Client: The target is a bacterial DUF86 domain-containing protein: MPVKDPKIYLNHILESILAIREYVSKLTEEEFFEDTEKQDAVIRRFEVIGEAIKNVSSDVRSGDLDIPWKKMAGFRDVLIHQYFNVNLAQVWDTIQKDLDGLEFAVKKLLNLL

The starting antibody, with heavy (HC) and light (LC) chains each numbered sequentially, is: VH: EVQLVESGGGLIQPGGSLRLSCAASGFTFSKHWMSWVRQAPGKGLEWVSVINLGGNTNYADSVKGRFTISRDNSKNTLYLQMSSLRAEDTAVYYCARTSFKGFAYWGQGTMVTVSS VL: DIQMTQSPFTLSASVGDRVTITCRASQSSNNLVNWYQQKPGKAPKLLIYAAKRLQSGVPSRFSGSESGTDFTLTISSLQPEDFATYYCQQRKNFISTFGQGTKVEIK

Predicted complex (target, then binder):
């Protein structure tokens, strides 16, 4: 794979955050647990985010002291450890509790680059 | 109202074949995973098979190669094609709508008896 | 193979008792563990999903807990309608496995 501008991966993260929010915008937690199509859509976007975080980390890690890198890495680790055995309660909690922080971190990093 | 109604059970000799059907209503059938779960008389529950939205399937080891789960989304119907039936396949067979929560919706069951 | 070892197989209790049923998964349970109630001649009814979450319409006297590969269903104060058989179930890699069942009987 050729080395790409980290801004490309960061924008993929922002696009995926927007998509996830739209997918669940009118769902309760219980409705999400019963909606297999929305579940699949959300999971695919989490996979895109996880891959993009991996590529950003490899390219910009040396300058990461002021970046909320721990939050970004934790988000990726959740997705990697649960690839075949997704805990949807944890996915839902991540959507509700962590997407805003990830978005903020990504926008902060975009401003530094 | 979610409804699942199994049919096609009956008495069959060992080695025989039987097809079970599950008619679904009250929900968008094509958007849900479906499973078969069985229960031998006086015994516990045993998962048999699952089919997802894309038609990918999985089976309990006890039925692999003998049973085939399928679905017809145009008819809102789940099927279980059973072949090479054995005495230990004797059970009530339930269809169940499958999700992250497991099996929240079940049919009434249909009895399959495999006996000489 | 995933196995769920459920205990006890039979439990005698009185109305008002605190009842505890245990399942042990043979493999890591980062997947869902569910609990079902079944009365004779009826299909099972979902009580608890994702180890600890109460299904809609299930009384709050039912609860679930997890510790590693050990899972517990608790009925805080047994009611007459709670005499039934209870099953745990785990799903992993599109495979579901039920415990053997625990029959809760009147003492």

Consultant: Every effect reflects how a predicted interface is rated, so structures and outcomes alike are computed, not measured.

Client: What happens with HC leucine 53 to valine and phenylalanine 100 to aspartate?

Consultant: The design is predicted to bind worse. Neither it nor the starting antibody docks convincingly, so contacts cannot explain why.

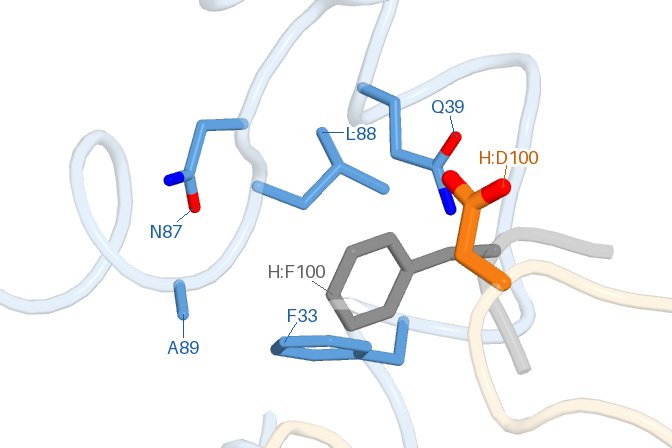
HC phenylalanine 100 to aspartate, with the old side chain gray, the new one orange, and target residues including Phe33 and Leu88 blue. In every panel, a dashed line is a polar contact in that particular model; the text counts only contacts that most of the models share.

Client: And HC phenylalanine 100 to isoleucine, with LC leucine 32 to phenylalanine and asparagine 93 to leucine?

Consultant: It underperforms in silico. These hydrophobic replacements leave the antibody's placement uncertain.

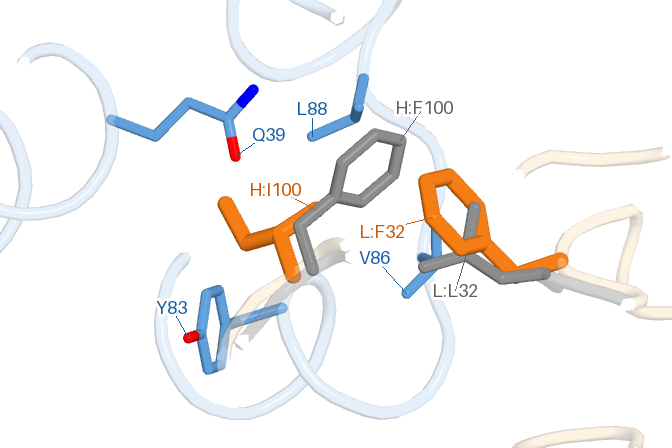
HC phenylalanine 100 to isoleucine and LC leucine 32 to phenylalanine, superimposed on the new pose, with target Tyr83, Val86 and Leu88.

Client: What about HC serine 99 to aspartate with LC leucine 32 to glycine?

Consultant: That gives a predicted loss, with no trustworthy structure to interpret.

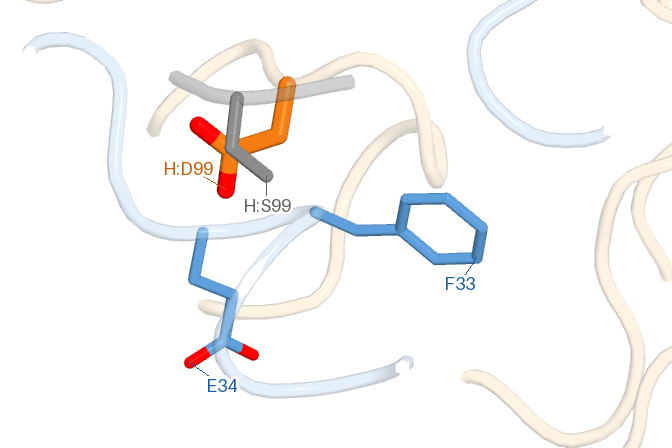
HC serine 99 to aspartate, with target Phe33 and Glu34.

Client: HC lysine 31 to leucine and LC arginine 53 to leucine?

Consultant: The pair is predicted to be damaging. Both remove positive charge, but whether that matters is unclear without reliable docking.

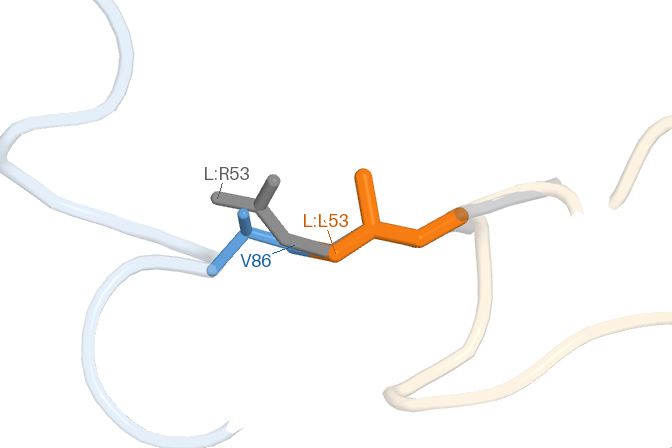
LC arginine 53 to leucine, superimposed on the new pose, with target Val86.

Client: How about HC phenylalanine 100 to aspartate, alongside LC asparagine 31 to glutamine and tyrosine 49 to leucine?

Consultant: The modelled interface deteriorates. Two aromatic rings disappear, and the binding site stays unresolved.

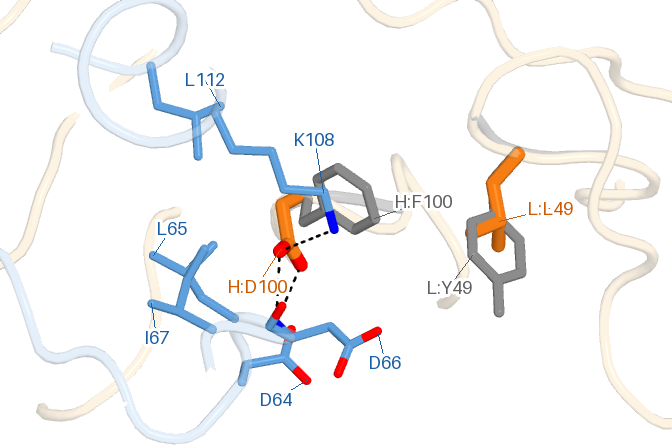
HC phenylalanine 100 to aspartate and LC tyrosine 49 to leucine, superimposed on the new pose, with target Leu65, Asp66 and Lys108.

Client: LC asparagine 31 to glycine, leucine 32 to asparagine and asparagine 93 to glycine?

Consultant: This design is predicted to bind worse, and its contacts are too uncertain to blame any one change.

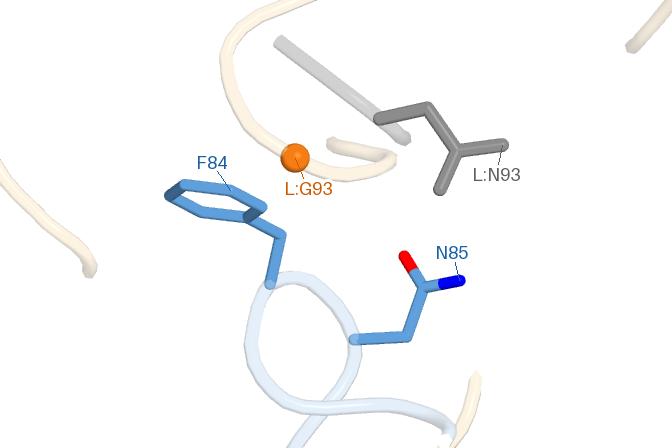
LC asparagine 93 to glycine, with target Phe84 and Asn85.

Client: What of HC phenylalanine 100 to tyrosine with LC arginine 53 to glycine?

Consultant: It is a predicted loss, again without a dependable pose.

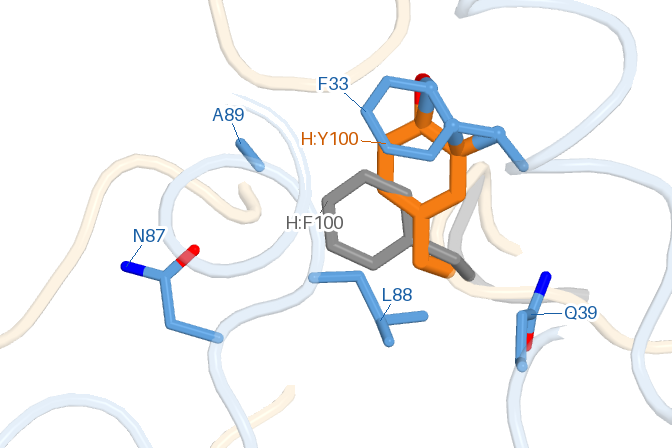
HC phenylalanine 100 to tyrosine, with target Phe33, Gln39 and Leu88.

Client: HC leucine 53 to phenylalanine, plus LC tyrosine 49 to aspartate and glutamine 55 to proline?

Consultant: Together they underperform in silico. The complex is too doubtful to suggest a cause.

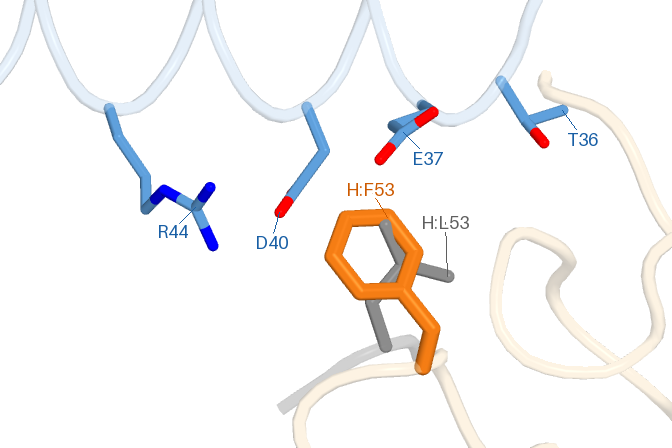
HC leucine 53 to phenylalanine, superimposed on the new pose, with target Thr36 and Glu37.

Client: And HC lysine 31 to aspartate with LC asparagine 31 to isoleucine?

Consultant: They are predicted to be damaging, and no clear binding mode emerges.

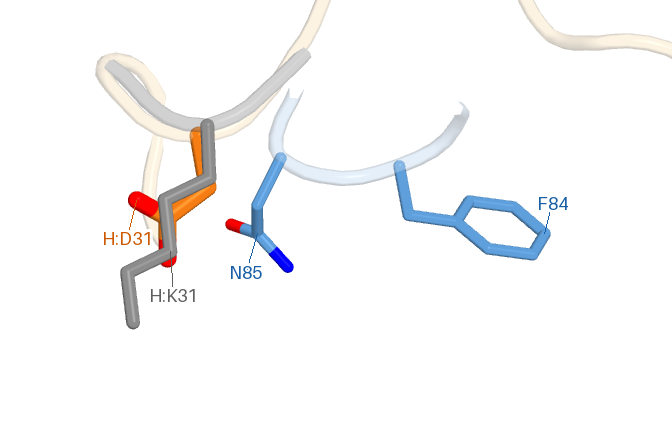
HC lysine 31 to aspartate, superimposed on the new pose, with target Phe84 and Asn85.

Client: HC leucine 53 to methionine, with LC asparagine 31 to proline and asparagine 93 to glutamine?

Consultant: Predicted binding worsens, and docking stays unsettled. The starting antibody remains the parent sequence.

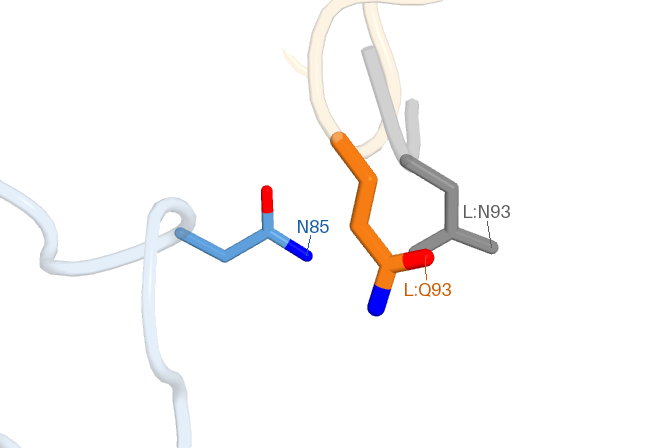
LC asparagine 93 to glutamine, superimposed on the new pose, with target Asn85.

Client: What about HC tryptophan 33 to tyrosine and LC lysine 92 to tyrosine?

Consultant: The modelled interface improves, and this becomes the parent sequence. A credible pose appears, with LC Tyr92 in CDR-L3 resting against target Asn85, while HC Tyr33 in CDR-H1 only grazes target Thr36. A tyrosine ring may suit the flat amide of that asparagine, but neither change is tested alone.

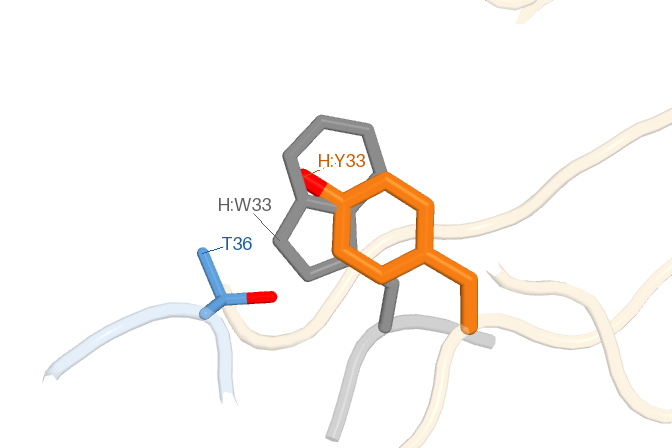
HC tryptophan 33 to tyrosine, with target Thr36.

Client: HC asparagine 56 to aspartate, with LC leucine 32 to asparagine and asparagine 93 to glycine?

Consultant: The design underperforms in silico, and the pose becomes uncertain again. In the parent sequence, which stays, LC Asn93 lies against target Phe84 and hydrogen-bonds to Asn85, LC Leu32 skims that same target loop, and HC Asn56 makes no lasting contact. The cause cannot be singled out.

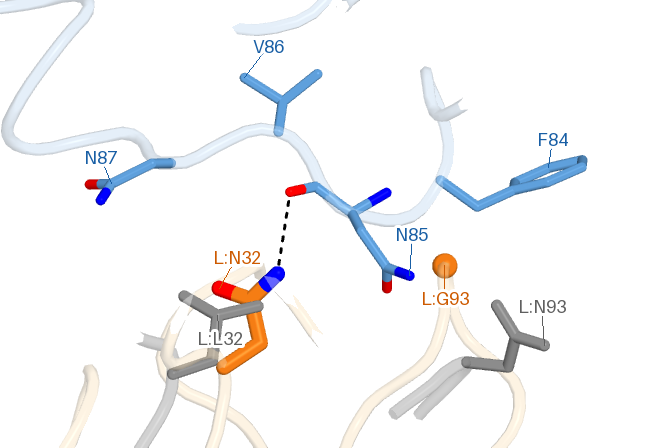
LC asparagine 93 to glycine and leucine 32 to asparagine, with target Phe84 through Asn87.

Client: How about HC lysine 101 to leucine, with LC serine 29 to threonine and leucine 32 to asparagine?

Consultant: That brings a predicted gain, and all three carry forward. In CDR-H3, HC Lys101 forms a salt bridge with target Glu30 and touches Phe33. Leucine gives up the bridge but nestles against Glu30, Phe33 and Glu34, suggesting that fit against this helix matters more here than charge. Neighbouring HC Phe100 gains a backbone hydrogen bond to target Phe33.

LC Asn32 replaces leucine's glancing contacts with a hydrogen bond to the target's Asn85 backbone, although LC Asn93 loses a bond to that residue. LC Thr29 has no consistent partner. The contributions cannot be separated.

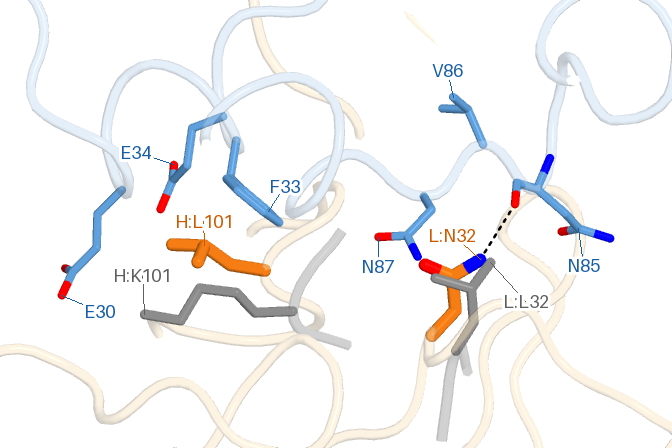
HC lysine 101 to leucine and LC leucine 32 to asparagine, with target Glu30, Phe33, Glu34 and Asn85.

Client: And LC glutamine 55 to leucine with asparagine 93 to glycine?

Consultant: The pair is predicted to be advantageous and joins the parent sequence. LC Leu55 in CDR-L2 presses against target Glu30, which glutamine hardly reaches. LC Gly93 loosens its hold on target Phe84, but LC Tyr92 now meets that ring, perhaps because glycine makes room. LC Asn32 and Gly93 both appear in earlier losing designs, so their effect seems to depend on the accompanying changes.

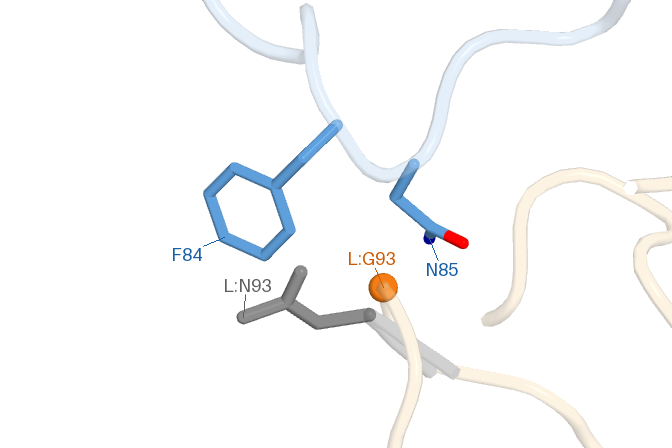
LC asparagine 93 to glycine, with target Phe84 and Asn85.

Client: HC arginine 97 to methionine, with LC arginine 53 to lysine and leucine 54 to isoleucine?

Consultant: The modelled interface deteriorates sharply, so none is kept. HC Met97 cannot form arginine's salt bridge with target Glu34. LC Arg53 bridges target Glu29 and Asp93 and hydrogen-bonds to the Ala89 backbone, whereas lysine holds only Glu29, plausibly because it lacks arginine's broad, branched tip. LC position 54 just brushes target Glu30 either way.

LC Tyr49 also loses its grip on target Glu29. A new bridge from HC Lys31 to target Glu37 apparently cannot compensate.

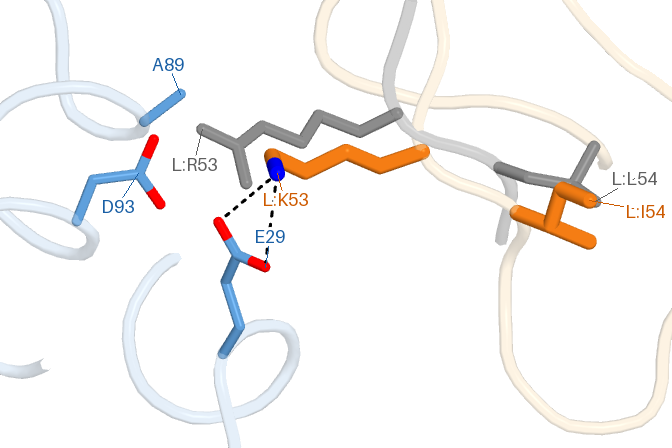
LC arginine 53 to lysine and leucine 54 to isoleucine, with target Glu29, Ala89 and Asp93.

Client: What of HC phenylalanine 100 to glutamate, with LC asparagine 30 to leucine and serine 56 to tyrosine?

Consultant: It is predicted to bind worse, and the parent sequence stands. HC Glu100 keeps the backbone bond to target Phe33 but loses contact with Gln39 and Val86, and a charge probably suits this largely hydrophobic patch poorly. LC Leu30 forfeits a hydrogen bond to the target's Asn85 backbone, while LC Tyr56 loses serine's side-chain bond to target Glu30. Any of these could contribute.

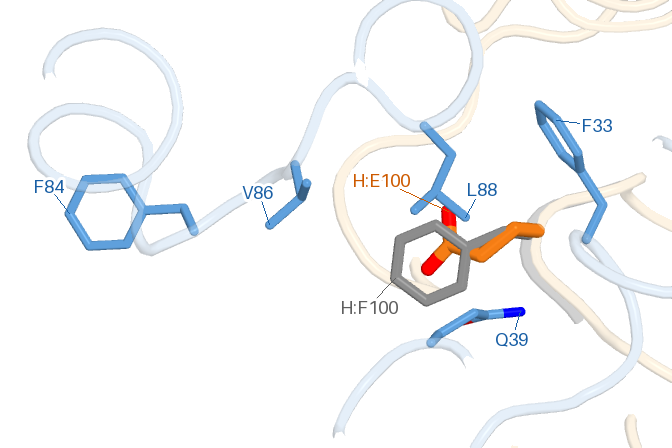
HC phenylalanine 100 to glutamate, with target Phe33, Gln39, Val86 and Leu88.

Client: LC lysine 52 to serine, phenylalanine 94 to leucine and serine 96 to phenylalanine?

Consultant: This design outperforms the parent sequence in silico and replaces it. None of these positions touches the target steadily, before or after, so the effect may be indirect, through loop shape. HC Leu53 now meets target Thr36, LC Asn30 reaches target Gln82, and the LC Gly93 backbone hydrogen-bonds to target Asn85, while LC Asn32 loses its bond to that residue's backbone.

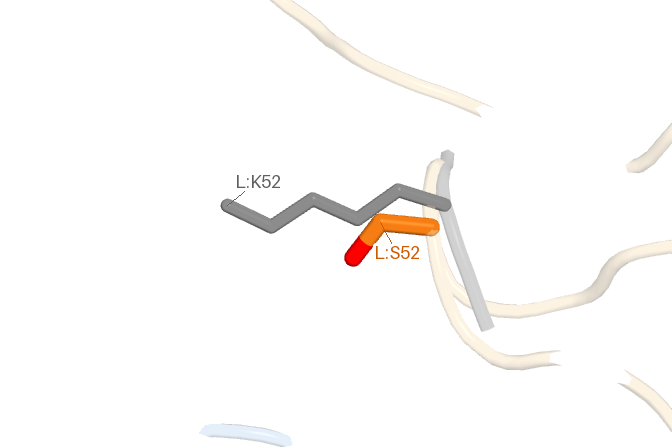
LC lysine 52 to serine, with no target residue near enough to show.

Client: And HC tyrosine 33 to tryptophan and asparagine 52 to aspartate, with LC leucine 55 to alanine?

Consultant: The result is a predicted loss, so these are dropped. HC position 33 grazes target Thr36 with either ring, and HC position 52 has no stable contact. LC Ala55 scarcely reaches target Glu30, making the lost leucine packing a plausible cause. LC Asn30 also leaves target Gln82, and LC Gly93 shifts its backbone bond from target Asn85 to Phe84.

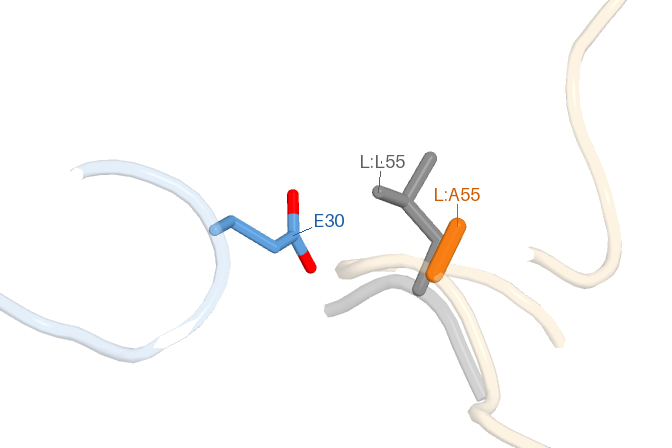
LC leucine 55 to alanine, with target Glu30.

Client: Which design comes out best overall?

Consultant: It combines HC Tyr33 and Leu101 with LC Thr29, Asn32, Ser52, Leu55, Tyr92, Gly93, Leu94 and Phe96. It has a confidently modelled interface and is predicted to bind far better than the starting antibody.

Its sequence is: VH: EVQLVESGGGLIQPGGSLRLSCAASGFTFSKHYMSWVRQAPGKGLEWVSVINLGGNTNYADSVKGRFTISRDNSKNTLYLQMSSLRAEDTAVYYCARTSFLGFAYWGQGTMVTVSS VL: DIQMTQSPFTLSASVGDRVTITCRASQSTNNNVNWYQQKPGKAPKLLIYAASRLLSGVPSRFSGSESGTDFTLTISSLQPEDFATYYCQQRYGLIFTFGQGTKVEIK

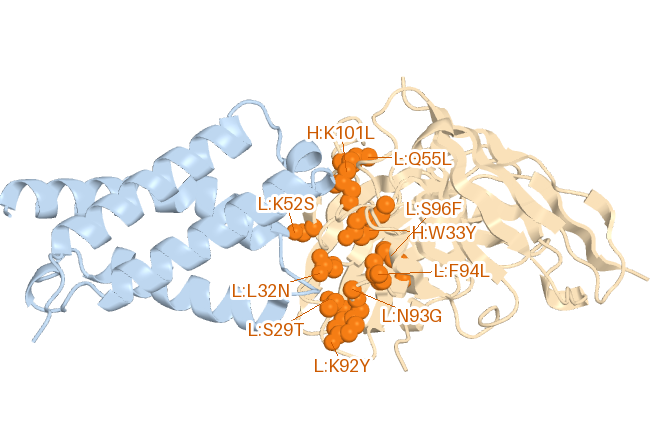
The whole final complex, with the target pale blue, the binder pale orange, and side chains that differ from the start as orange spheres.

Client: So what does this target want from a binder?

Consultant: The predictions favor hydrophobic side chains around target Phe33, flanked by arginines facing its acidic neighbours. HC Phe100 covers target Phe33, Val86 and Leu88, while HC Leu101, LC Tyr49 and LC Leu55 lie along the helix bearing target Glu30. HC Arg97 pairs with target Glu34, and LC Arg53 with target Glu29 and Asp93.

Small polar residues supply hydrogen bonds, from LC Ser56 to target Glu30 and from LC Asn30 and Asn32 to the loop around target Asn85. That loop also appears to suit an aromatic ring at LC 92 beside glycine at LC 93.

The predictions argue most strongly against replacing the arginines, and also against an acid at HC 100, a shortened side chain at LC 55, or bulkier replacements for LC Asn30 and Ser56. Because the changes come in groups, each single-position preference remains an inference.